# Minibinder design against a bacterial glutathione S-transferase family protein

Target, a bacterial glutathione S-transferase family protein: MLVEGDAVVYESAIINEYLEEKYPDVPLMPTDPLARSRVRIWIDYCNTRLQRAAGYIAHGYKVEESSAELNKYLQTLNQEMRGREYLADKYSLADITYIPFFVRRERYQATIGDDLPHVKAWMERLLDRPAVRVTA

Starting minibinder: MTKKEFKKLGKEFLENAMKMNSLEALLKYAKKVLKIVEEAVKENPEITEKDADKLEDQIRQIVAVLEPKIEKKEKELN

This is the structural model for those sequences.
Amino acid sequence: MLVEGDAVVYESAIINEYLEEKYPDVPLMPTDPLARSRVRIWIDYCNTRLQRAAGYIAHGYKVEESSAELNKYLQTLNQEMRGREYLADKYSLADITYIPFFVRRERYQATIGDDLPHVKAWMERLLDRPAVRVTA
Amino acid sequence: MTKKEFKKLGKEFLENAMKMNSLEALLKYAKKVLKIVEEAVKENPEITEKDADKLEDQIRQIVAVLEPKIEKKEKELN
């Protein structure tokens, strides 16, 4: 049984992995241990860096500093996404973790335009998926 | 809905989601709850966006995990 508050936020990654294990038929995790580790690294990057800066911006806390951090994280993602369709070889839990950020990006003052072309293309691919369109 | 009812909804959602054994039922339930959460924030100012964002984000990710699995299952039935 899941606990309240901050534990709920922490447990999103755990719940996603639980569901992936319970319903494995269309894999959202690679099988290679190194590739799995890299998926988890990008999940952590979202949860401990991107979302932290976004949360500060949304609540008006150190907005200039947090916006600079957010832009830095987006530039890192843009470099990573060059030549890629998804963060791993295939659509994975790593990409899924970023969907809520992209959906709410305007509240974070996050402009993802032509100066971030690889993130922009990636975001558009994710937001165009049926699961996101029907929930948006 | 009231703020108290909203907090109960969030706890019940996670409890029920972890107990469900039907992919189709879970996906339908998650989409229903997401819509209820979005409406609750619009209608009751005591339910802050901060309170709702955590649950919305969690539900949105669950839907994204389940969607490709349901699509494959539907293709296999056709």
């Amino acid at each position: 049984m899941l606990v309240e508050g901050d534990a709920v936020v922490y447990e999103s990654a755990i719940i996603n992995e639980y569901l992936e294990e319970k319903y494995p038929d269309v894999p959202l995790m690679p099988t290679d241990p190194l590739a799995r580790s890299r998926v988890r690294i990008w999940i952590d990057y979202c949860n401990t860096r991107l979302q932290r800066a976004a949360g500060y911006i949304a609540h008006g806390y150190k907005v200039e500093e947090s916006s600079a951090e957010l832009n830095k994280y987006l530039q890192t993602l843009n470099q990573e996404m060059r030549g890629r369709e998804y963060l791993a070889d295939k659509y994975s839990l790593a990409d899924i973790t970023y969907i809520p950020f992209f959906v709410r990006r305007e509240r974070y003052q996050a402009t993802i335009g032509d100066d971030l072309p690889h993130v922009k293309a990636w975001m558009e691919r994710l937001l165009d998926r049926p699961a996101v369109r029907v929930t948006a | 809905m009231t703020k108290k009812e909203f907090k109960k909804l969030g706890k019940e959602f996670l409890e029920n989601a972890m107990k469900m054994n039907s992919l189709e039922a879970l996906l339908k339930y998650a989409k229903k709850v997401l819509k209820i959460v979005e409406e609750a924030v619009k209608e009751n100012p005591e339910i802050t966006e901060k309170d709702a964002d955590k649950l919305e984000d969690q539900i949105r990710q669950i839907v994204a995990v389940l969607e490709p699995k349901i699509e494959k299952k539907e293709k296999e039935l056709n």

All structures and binding effects described here were computed rather than measured.

1. With L26V/E56L, binding was expected to stay about level with the parent, meaning the best design so far, here the starting sequence. On binder helix 2, Leu26 had only grazed target Leu19 and Tyr23, and valine grazed just Tyr23. On helix 3, Leu56 gave up a salt bridge to target Arg104, suggesting that this bridge was dispensable.

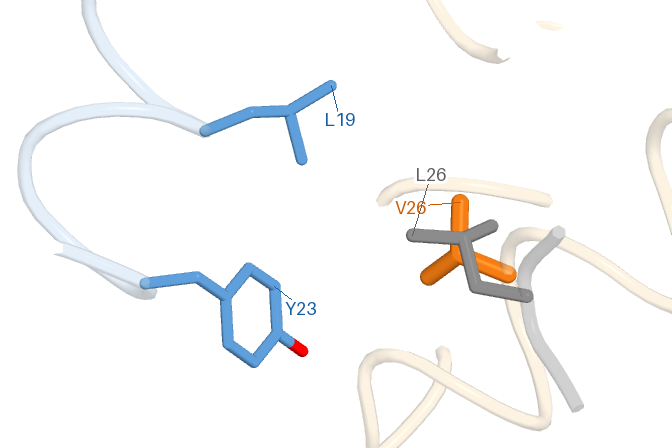
L26V near target Leu19 and Tyr23, with the old side chain gray, the new one orange and target residues blue. The close-ups each come from a single predicted structure, whose polar contacts are dashed; the text counts only contacts that most of the models share.

2. By the model's reckoning, K50N/E76R bound about as well as the parent. Binder Asn50 stayed against target His59 and added hydrogen bonds to Arg107 and the Ala58 backbone. Binder Arg76 turned a like-charge approach to target Asp25 into a salt bridge. These plausible gains at opposite ends of helix 3 brought no clear benefit, perhaps because water competes for such contacts.

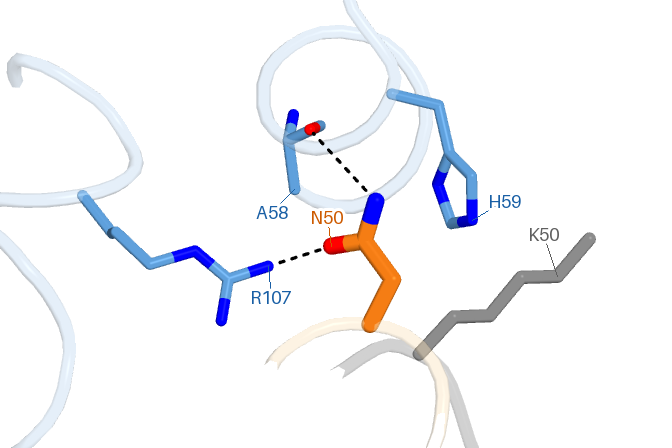
K50N with target Ala58, His59 and Arg107.

3. The modeled complex suggested that L14I/K72F left binding essentially unchanged. Ile14, on binder helix 1, rested more fully on target Ile15 than leucine had. Binder Phe72 lay against target Asp25 and Val26, as lysine had, but could not keep the salt bridge to Asp25.

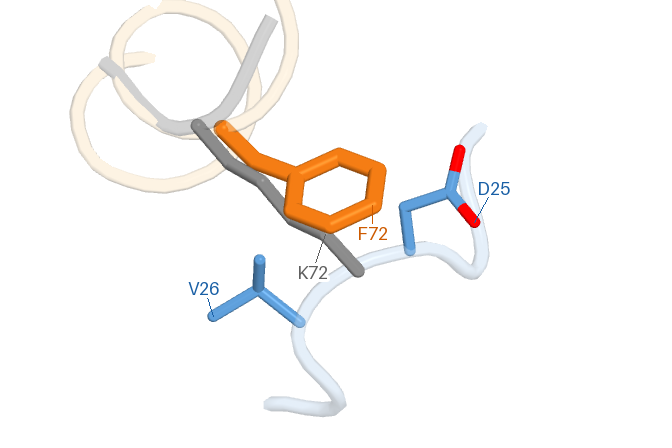
K72F with target Asp25 and Val26.

4. K54R/E56L/R60E was predicted to leave the binder about as able to bind. Binder Arg54 gave an idle position a salt bridge to target Glu4 and contact with Val8. The bridge to target Arg104 passed from binder position 56 to Glu60, while the old Arg60 contacts with target Val103 and Thr135 disappeared. Gains and losses may have canceled.

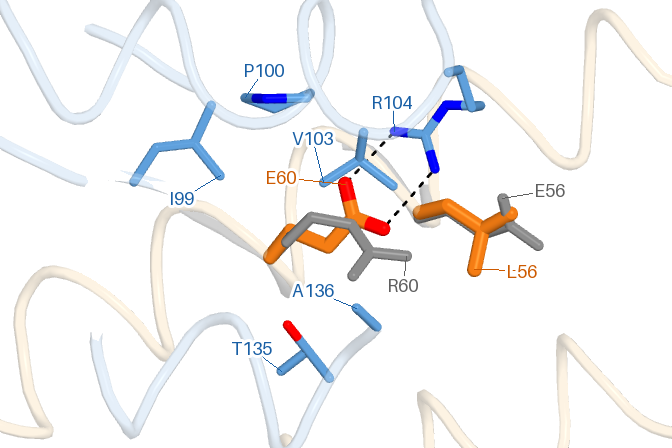
R60E and E56L with target Pro100, Val103, Arg104 and Thr135.

5. In silico, D53L/E76D made little difference to affinity. Binder Leu53 still leaned on target Arg104 but lost the aspartate's salt bridges to Arg104 and Arg107, so those appeared nonessential. The shorter binder Asp76 no longer brought a negative charge near target Asp25, although binder Lys72 also lost its bridge to that residue.

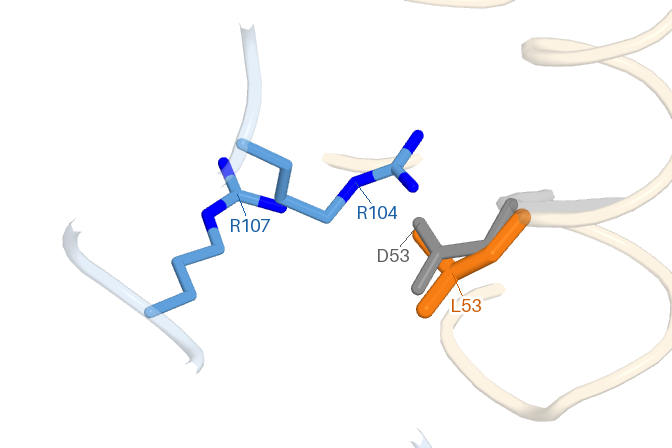
D53L with target Arg104 and Arg107.

6. With V65A/P68F, binding was expected to remain near the parent's. Binder Val65 had sat against target Asn16, Leu28 and Ile96, and alanine scarcely reached the last two. One helical turn along, binder Phe68 covered target Val26, Leu28 and Tyr91, where proline had only brushed Val26. The ring may have made up for the lost packing.

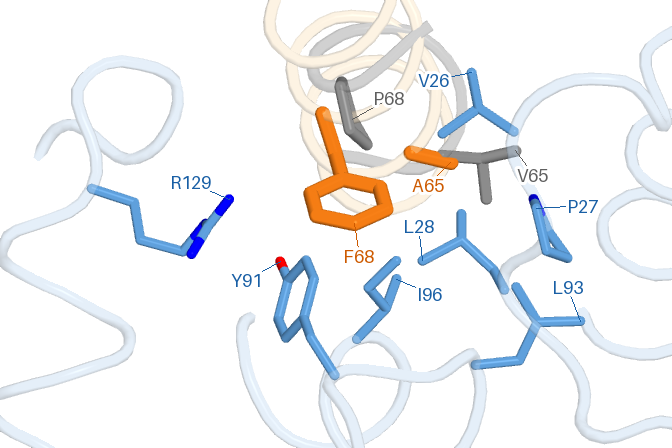
V65A and P68F with target Val26, Leu28, Tyr91 and Ile96.

7. The model rated E15R/K54E/V65Y about as good a binder as the parent. Binder positions 15 and 54 had no lasting target contact before or after. Binder Tyr65 reached target Leu19, Glu20, Leu28, Leu93 and Ile96 and made several hydrogen bonds, but binder Arg60, Ile62 and Leu66 each lost packing. The larger side chain seemed to fit at its neighbors' expense.

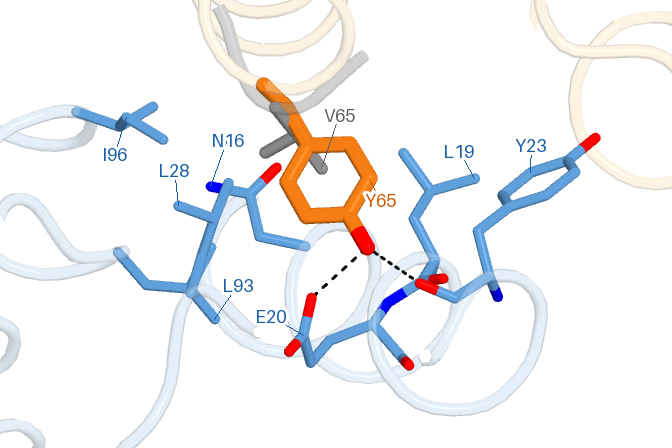
V65Y with target Leu19, Glu20, Tyr23, Leu28, Leu93 and Ile96.

8. The modeled complex suggested that N21R/P68Y/K69A loosened binding. Binder Lys69 had formed a salt bridge to target Glu20 and hydrogen bonds to the Tyr23 and Val26 backbones, whereas alanine merely touched Val26. Binder Arg21 lost a hydrogen bond to target Lys22. Binder Tyr68 packed like the tolerated Phe68, which made the missing lysine a likely cause, though it was not tested alone.

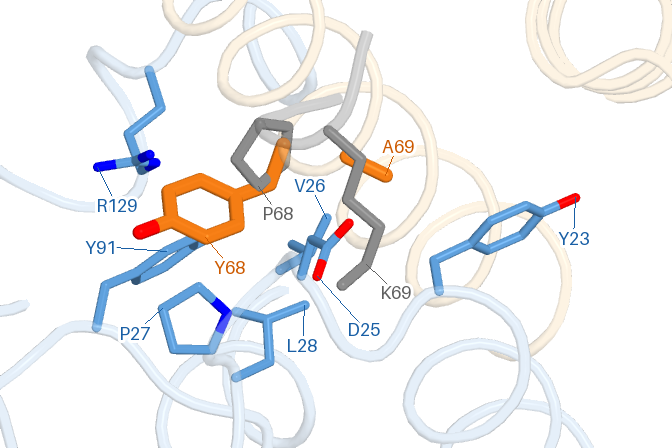
K69A and P68Y with target Tyr23, Val26, Leu28 and Tyr91.

9. M18E/M20F/D57N was predicted to leave the binder less able to bind. Glu18, on binder helix 1, lost methionine's packing and backbone hydrogen bond with target Tyr18, and Phe20 in the following loop lost a backbone hydrogen bond to target Lys22. Binder Asn57 stayed on target Pro100 but lacked the charge to pair with Arg104. Any of these losses could have contributed.

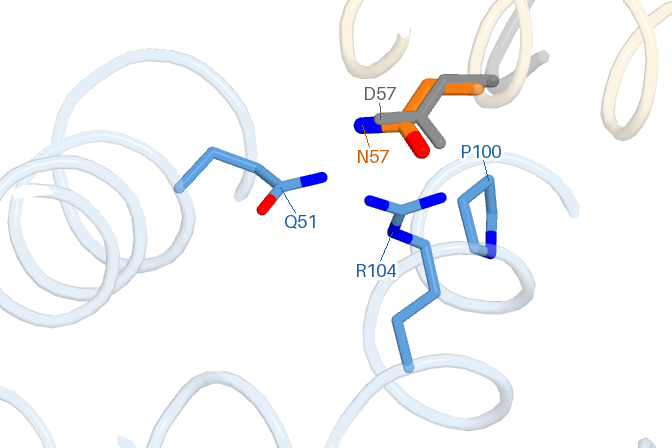
D57N with target Gln51, Pro100 and Arg104.

10. In silico, D53Q/P68E lowered affinity. Binder Gln53 exchanged salt bridges to target Arg104 and Arg107 for a hydrogen bond to Tyr108. Binder Glu68 gained a bridge to target Arg129 and lay against Leu28 and Tyr91. Candidate 5 had tolerated losing the same bridges, so placing a carboxylate on that largely nonpolar patch may have been costly, but the contacts did not settle the cause.

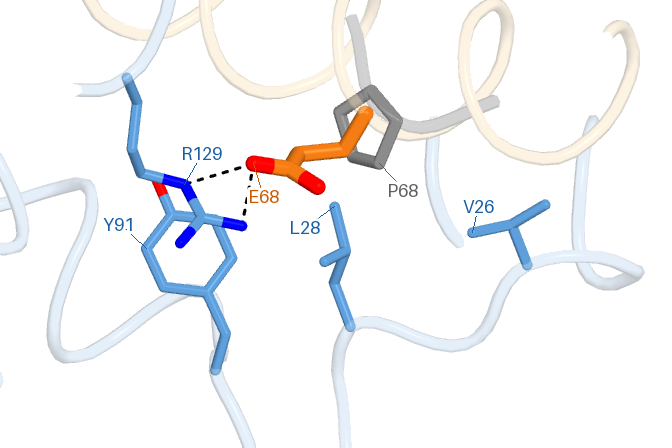
P68E with target Val26, Leu28, Tyr91 and Arg129.

11. With Q61H/I62M/K69E, binding was expected to fall far below the parent's. Binder Glu69 lost the lysine's bonds to target Glu20 and the nearby backbone, and put a negative charge beside target Asp25. Binder His61 kept a hydrogen bond to target Asn16 but left Pro100, binder Met62 left target Leu19, and the whole binder shifted. Charge reversal at an acidic site was a plausible cause, though the other mutations may have shared in it.

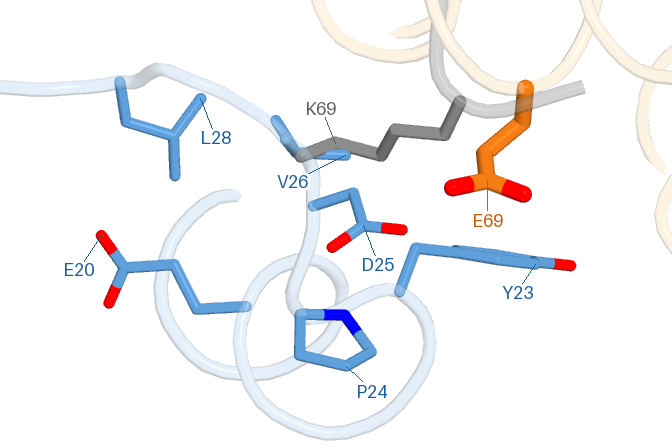
K69E with target Glu20, Tyr23, Asp25 and Val26.

12. By the model's reckoning, M18I/E56Y roughly matched the parent. Binder Ile18 preserved the contacts with target Tyr18, adding packing on Ile15 and a backbone hydrogen bond to Lys22. Binder Tyr56 lost the bridge to target Arg104 and found no stable partner, again suggesting that little depended on this position.

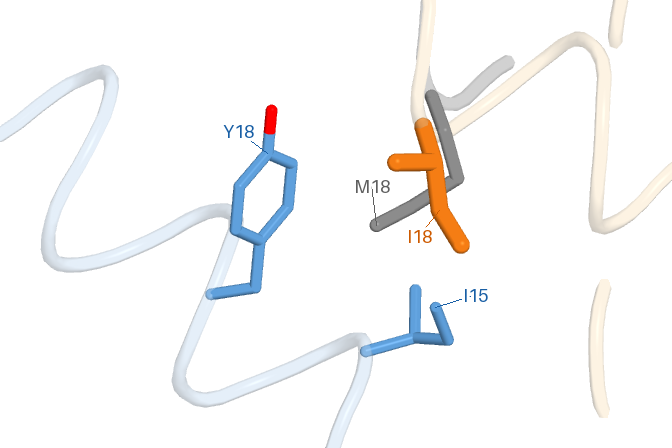
M18I with target Ile15 and Tyr18.

13. The modeled complex suggested that K50Q/K54F did not appreciably change binding. Binder Gln50 remained on target His59 and, like asparagine earlier, bonded to the Ala58 backbone. Binder Phe54, replacing a lysine with no steady partner, only skimmed target Val8 and Tyr10, probably burying too little of its ring to matter.

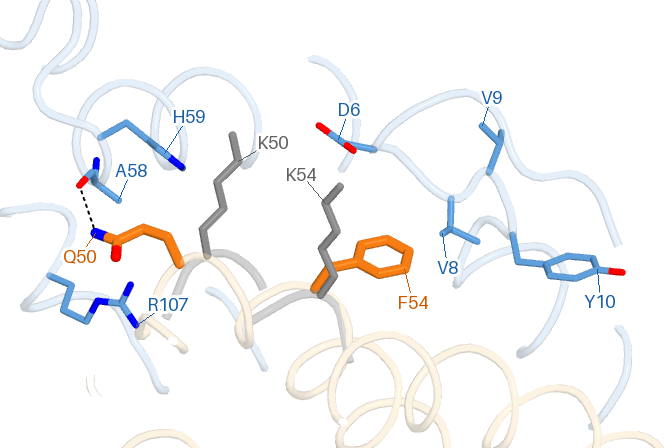
K54F and K50Q with target Val8, Tyr10, Ala58 and His59.

14. M20W/K31L was predicted to leave the binder about equally able to bind. Binder Trp20 kept the hydrogen bond to target Lys22 and added one to Tyr23, both through its backbone, so the large ring offered no evident packing. Leu31, on binder helix 2, settled against target Val134, which lysine had hardly reached.

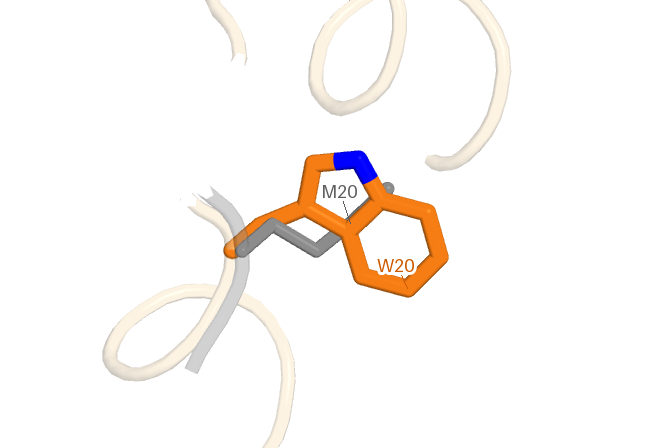
M20W, with no target residue close enough to be drawn.

15. In silico, R60M/K73R raised affinity, and this candidate replaced the starting design as the parent. In the middle of helix 3, binder Arg60 had contacted target Val103 and hydrogen-bonded to Thr135, while methionine lay on Pro100 and Val103. A flexible, uncharged chain probably suited that nonpolar surface better. Binder Leu14 and Met18 also gained packing on target Leu19, as hydrogen bonds from binder positions 18, 20 and 21 disappeared. Binder Arg73 only brushed target Tyr23 and Asp25, though the two mutations were not tested separately.

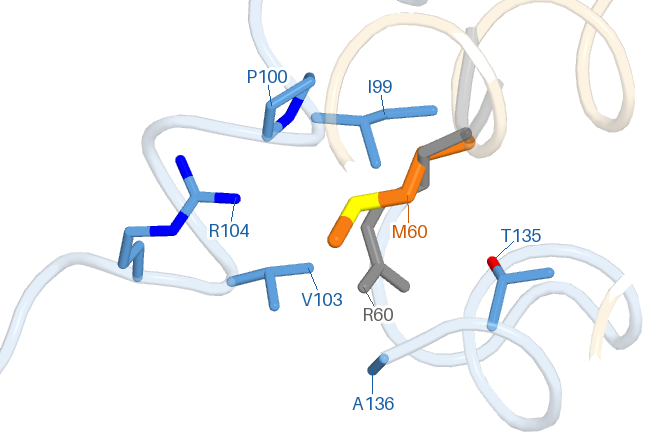
R60M with target Ile99, Pro100, Val103 and Thr135.

16. With M18Q/L27F/Q58M, binding was expected to increase over the new parent, and all three mutations were carried forward. Binder Gln18 kept methionine's packing on target Leu19 and Tyr23, left Tyr18, and added hydrogen bonds to Lys22 and Tyr23. Phe27, on binder helix 2, extended leucine's contact with target Ala131 and Val134 to Pro130. Binder Met58 sat on target Ile15 as glutamine had, but offered it a nonpolar partner. Both the hydrogen bonds and the broader packing may have helped.

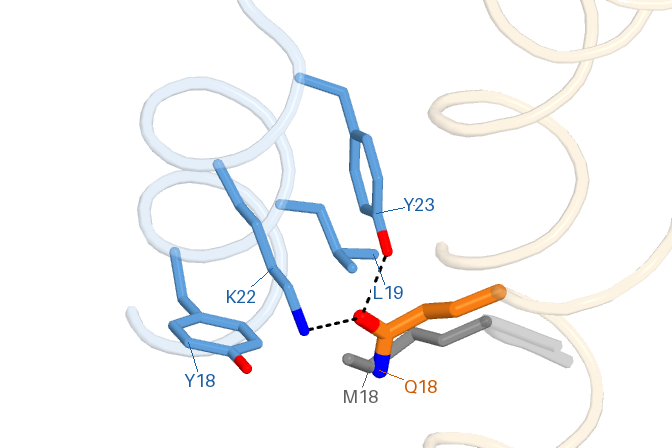
M18Q with target Tyr18, Leu19, Lys22 and Tyr23.

17. The model rated Q18M/F27L/M60R a far weaker binder than the parent. Binder Met18 returned to target Tyr18 and lost glutamine's contacts, and binder Leu27 had no sustained target contact. Binder Arg60 regained a hydrogen bond to target Thr135 but no longer packed against Pro100 or Thr135. Only Q58M/K73R still distinguished this candidate from the start, so the three reverted positions evidently mattered as a group.

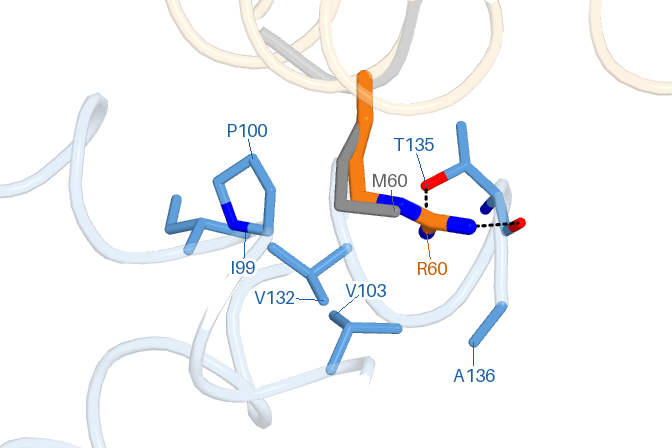
M60R with target Ile99, Pro100, Val103 and Thr135.

18. The modeled complex suggested that L34W/K54N left binding much the same, and the parent was kept. Trp34, on binder helix 2, met target Thr135 as leucine had, and binder Asn54 took over lysine's contact with target Val8. Binder Met60 and Val63 both lost touch with Thr135, so the bulkier ring may simply have redistributed the packing.

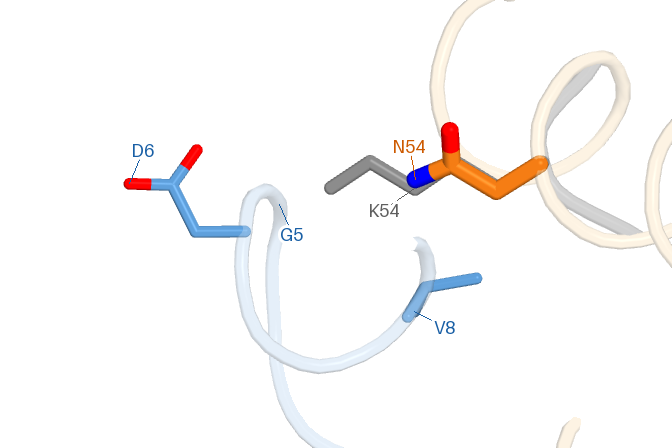
K54N with target Gly5, Asp6 and Val8.

The best design was candidate 16, which carried M18Q/L27F/Q58M/R60M/K73R. It was predicted to bind far better than the start, with a confidently modeled interface.

Final sequence: MTKKEFKKLGKEFLENAQKMNSLEALFKYAKKVLKIVEEAVKENPEITEKDADKLEDMIMQIVAVLEPKIEKREKELN

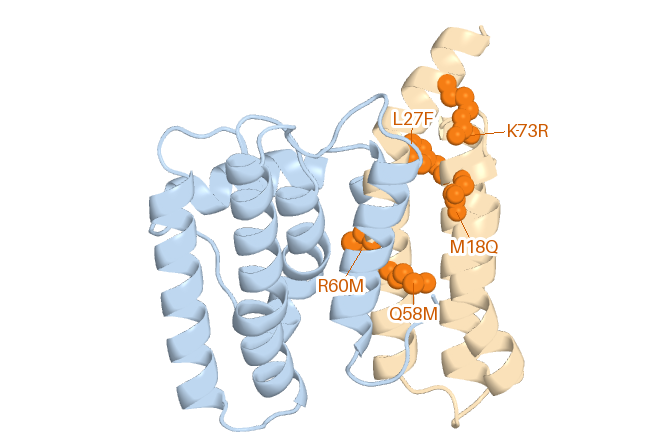
The final complex, with the target pale blue, the binder pale orange and side chains that differ from the start as orange spheres.

Overall, the predictions favored a largely nonpolar center on binder helix 3. Binder Met60 lay on target Ile99, Pro100, Val103 and Thr135, while binder Met58, Ile62, Val65 and Leu66 between them covered target Ile15, Leu19, Tyr23, Leu28 and Ile96. Alongside Met60, they favored support from the other helices: an aromatic ring at binder position 27 against target Pro130, Ala131 and Val134, and a neutral amide at position 18 bonding to target Lys22 and Tyr23.

The favored polar contacts were binder Lys69 at target Glu20 and the nearby backbone, binder Asp57 at target Arg104, and binder Gln61 at target Asn16. Every candidate that replaced one of these was predicted to bind worse, though each carried other mutations too. With the same caveat, the predictions argued against glutamate at binder positions 18, 68 and especially 69, and against restoring arginine at 60. Extra polar contacts at binder positions 50, 54 and 76, or tryptophan at 20 and 34, brought no clear predicted gain.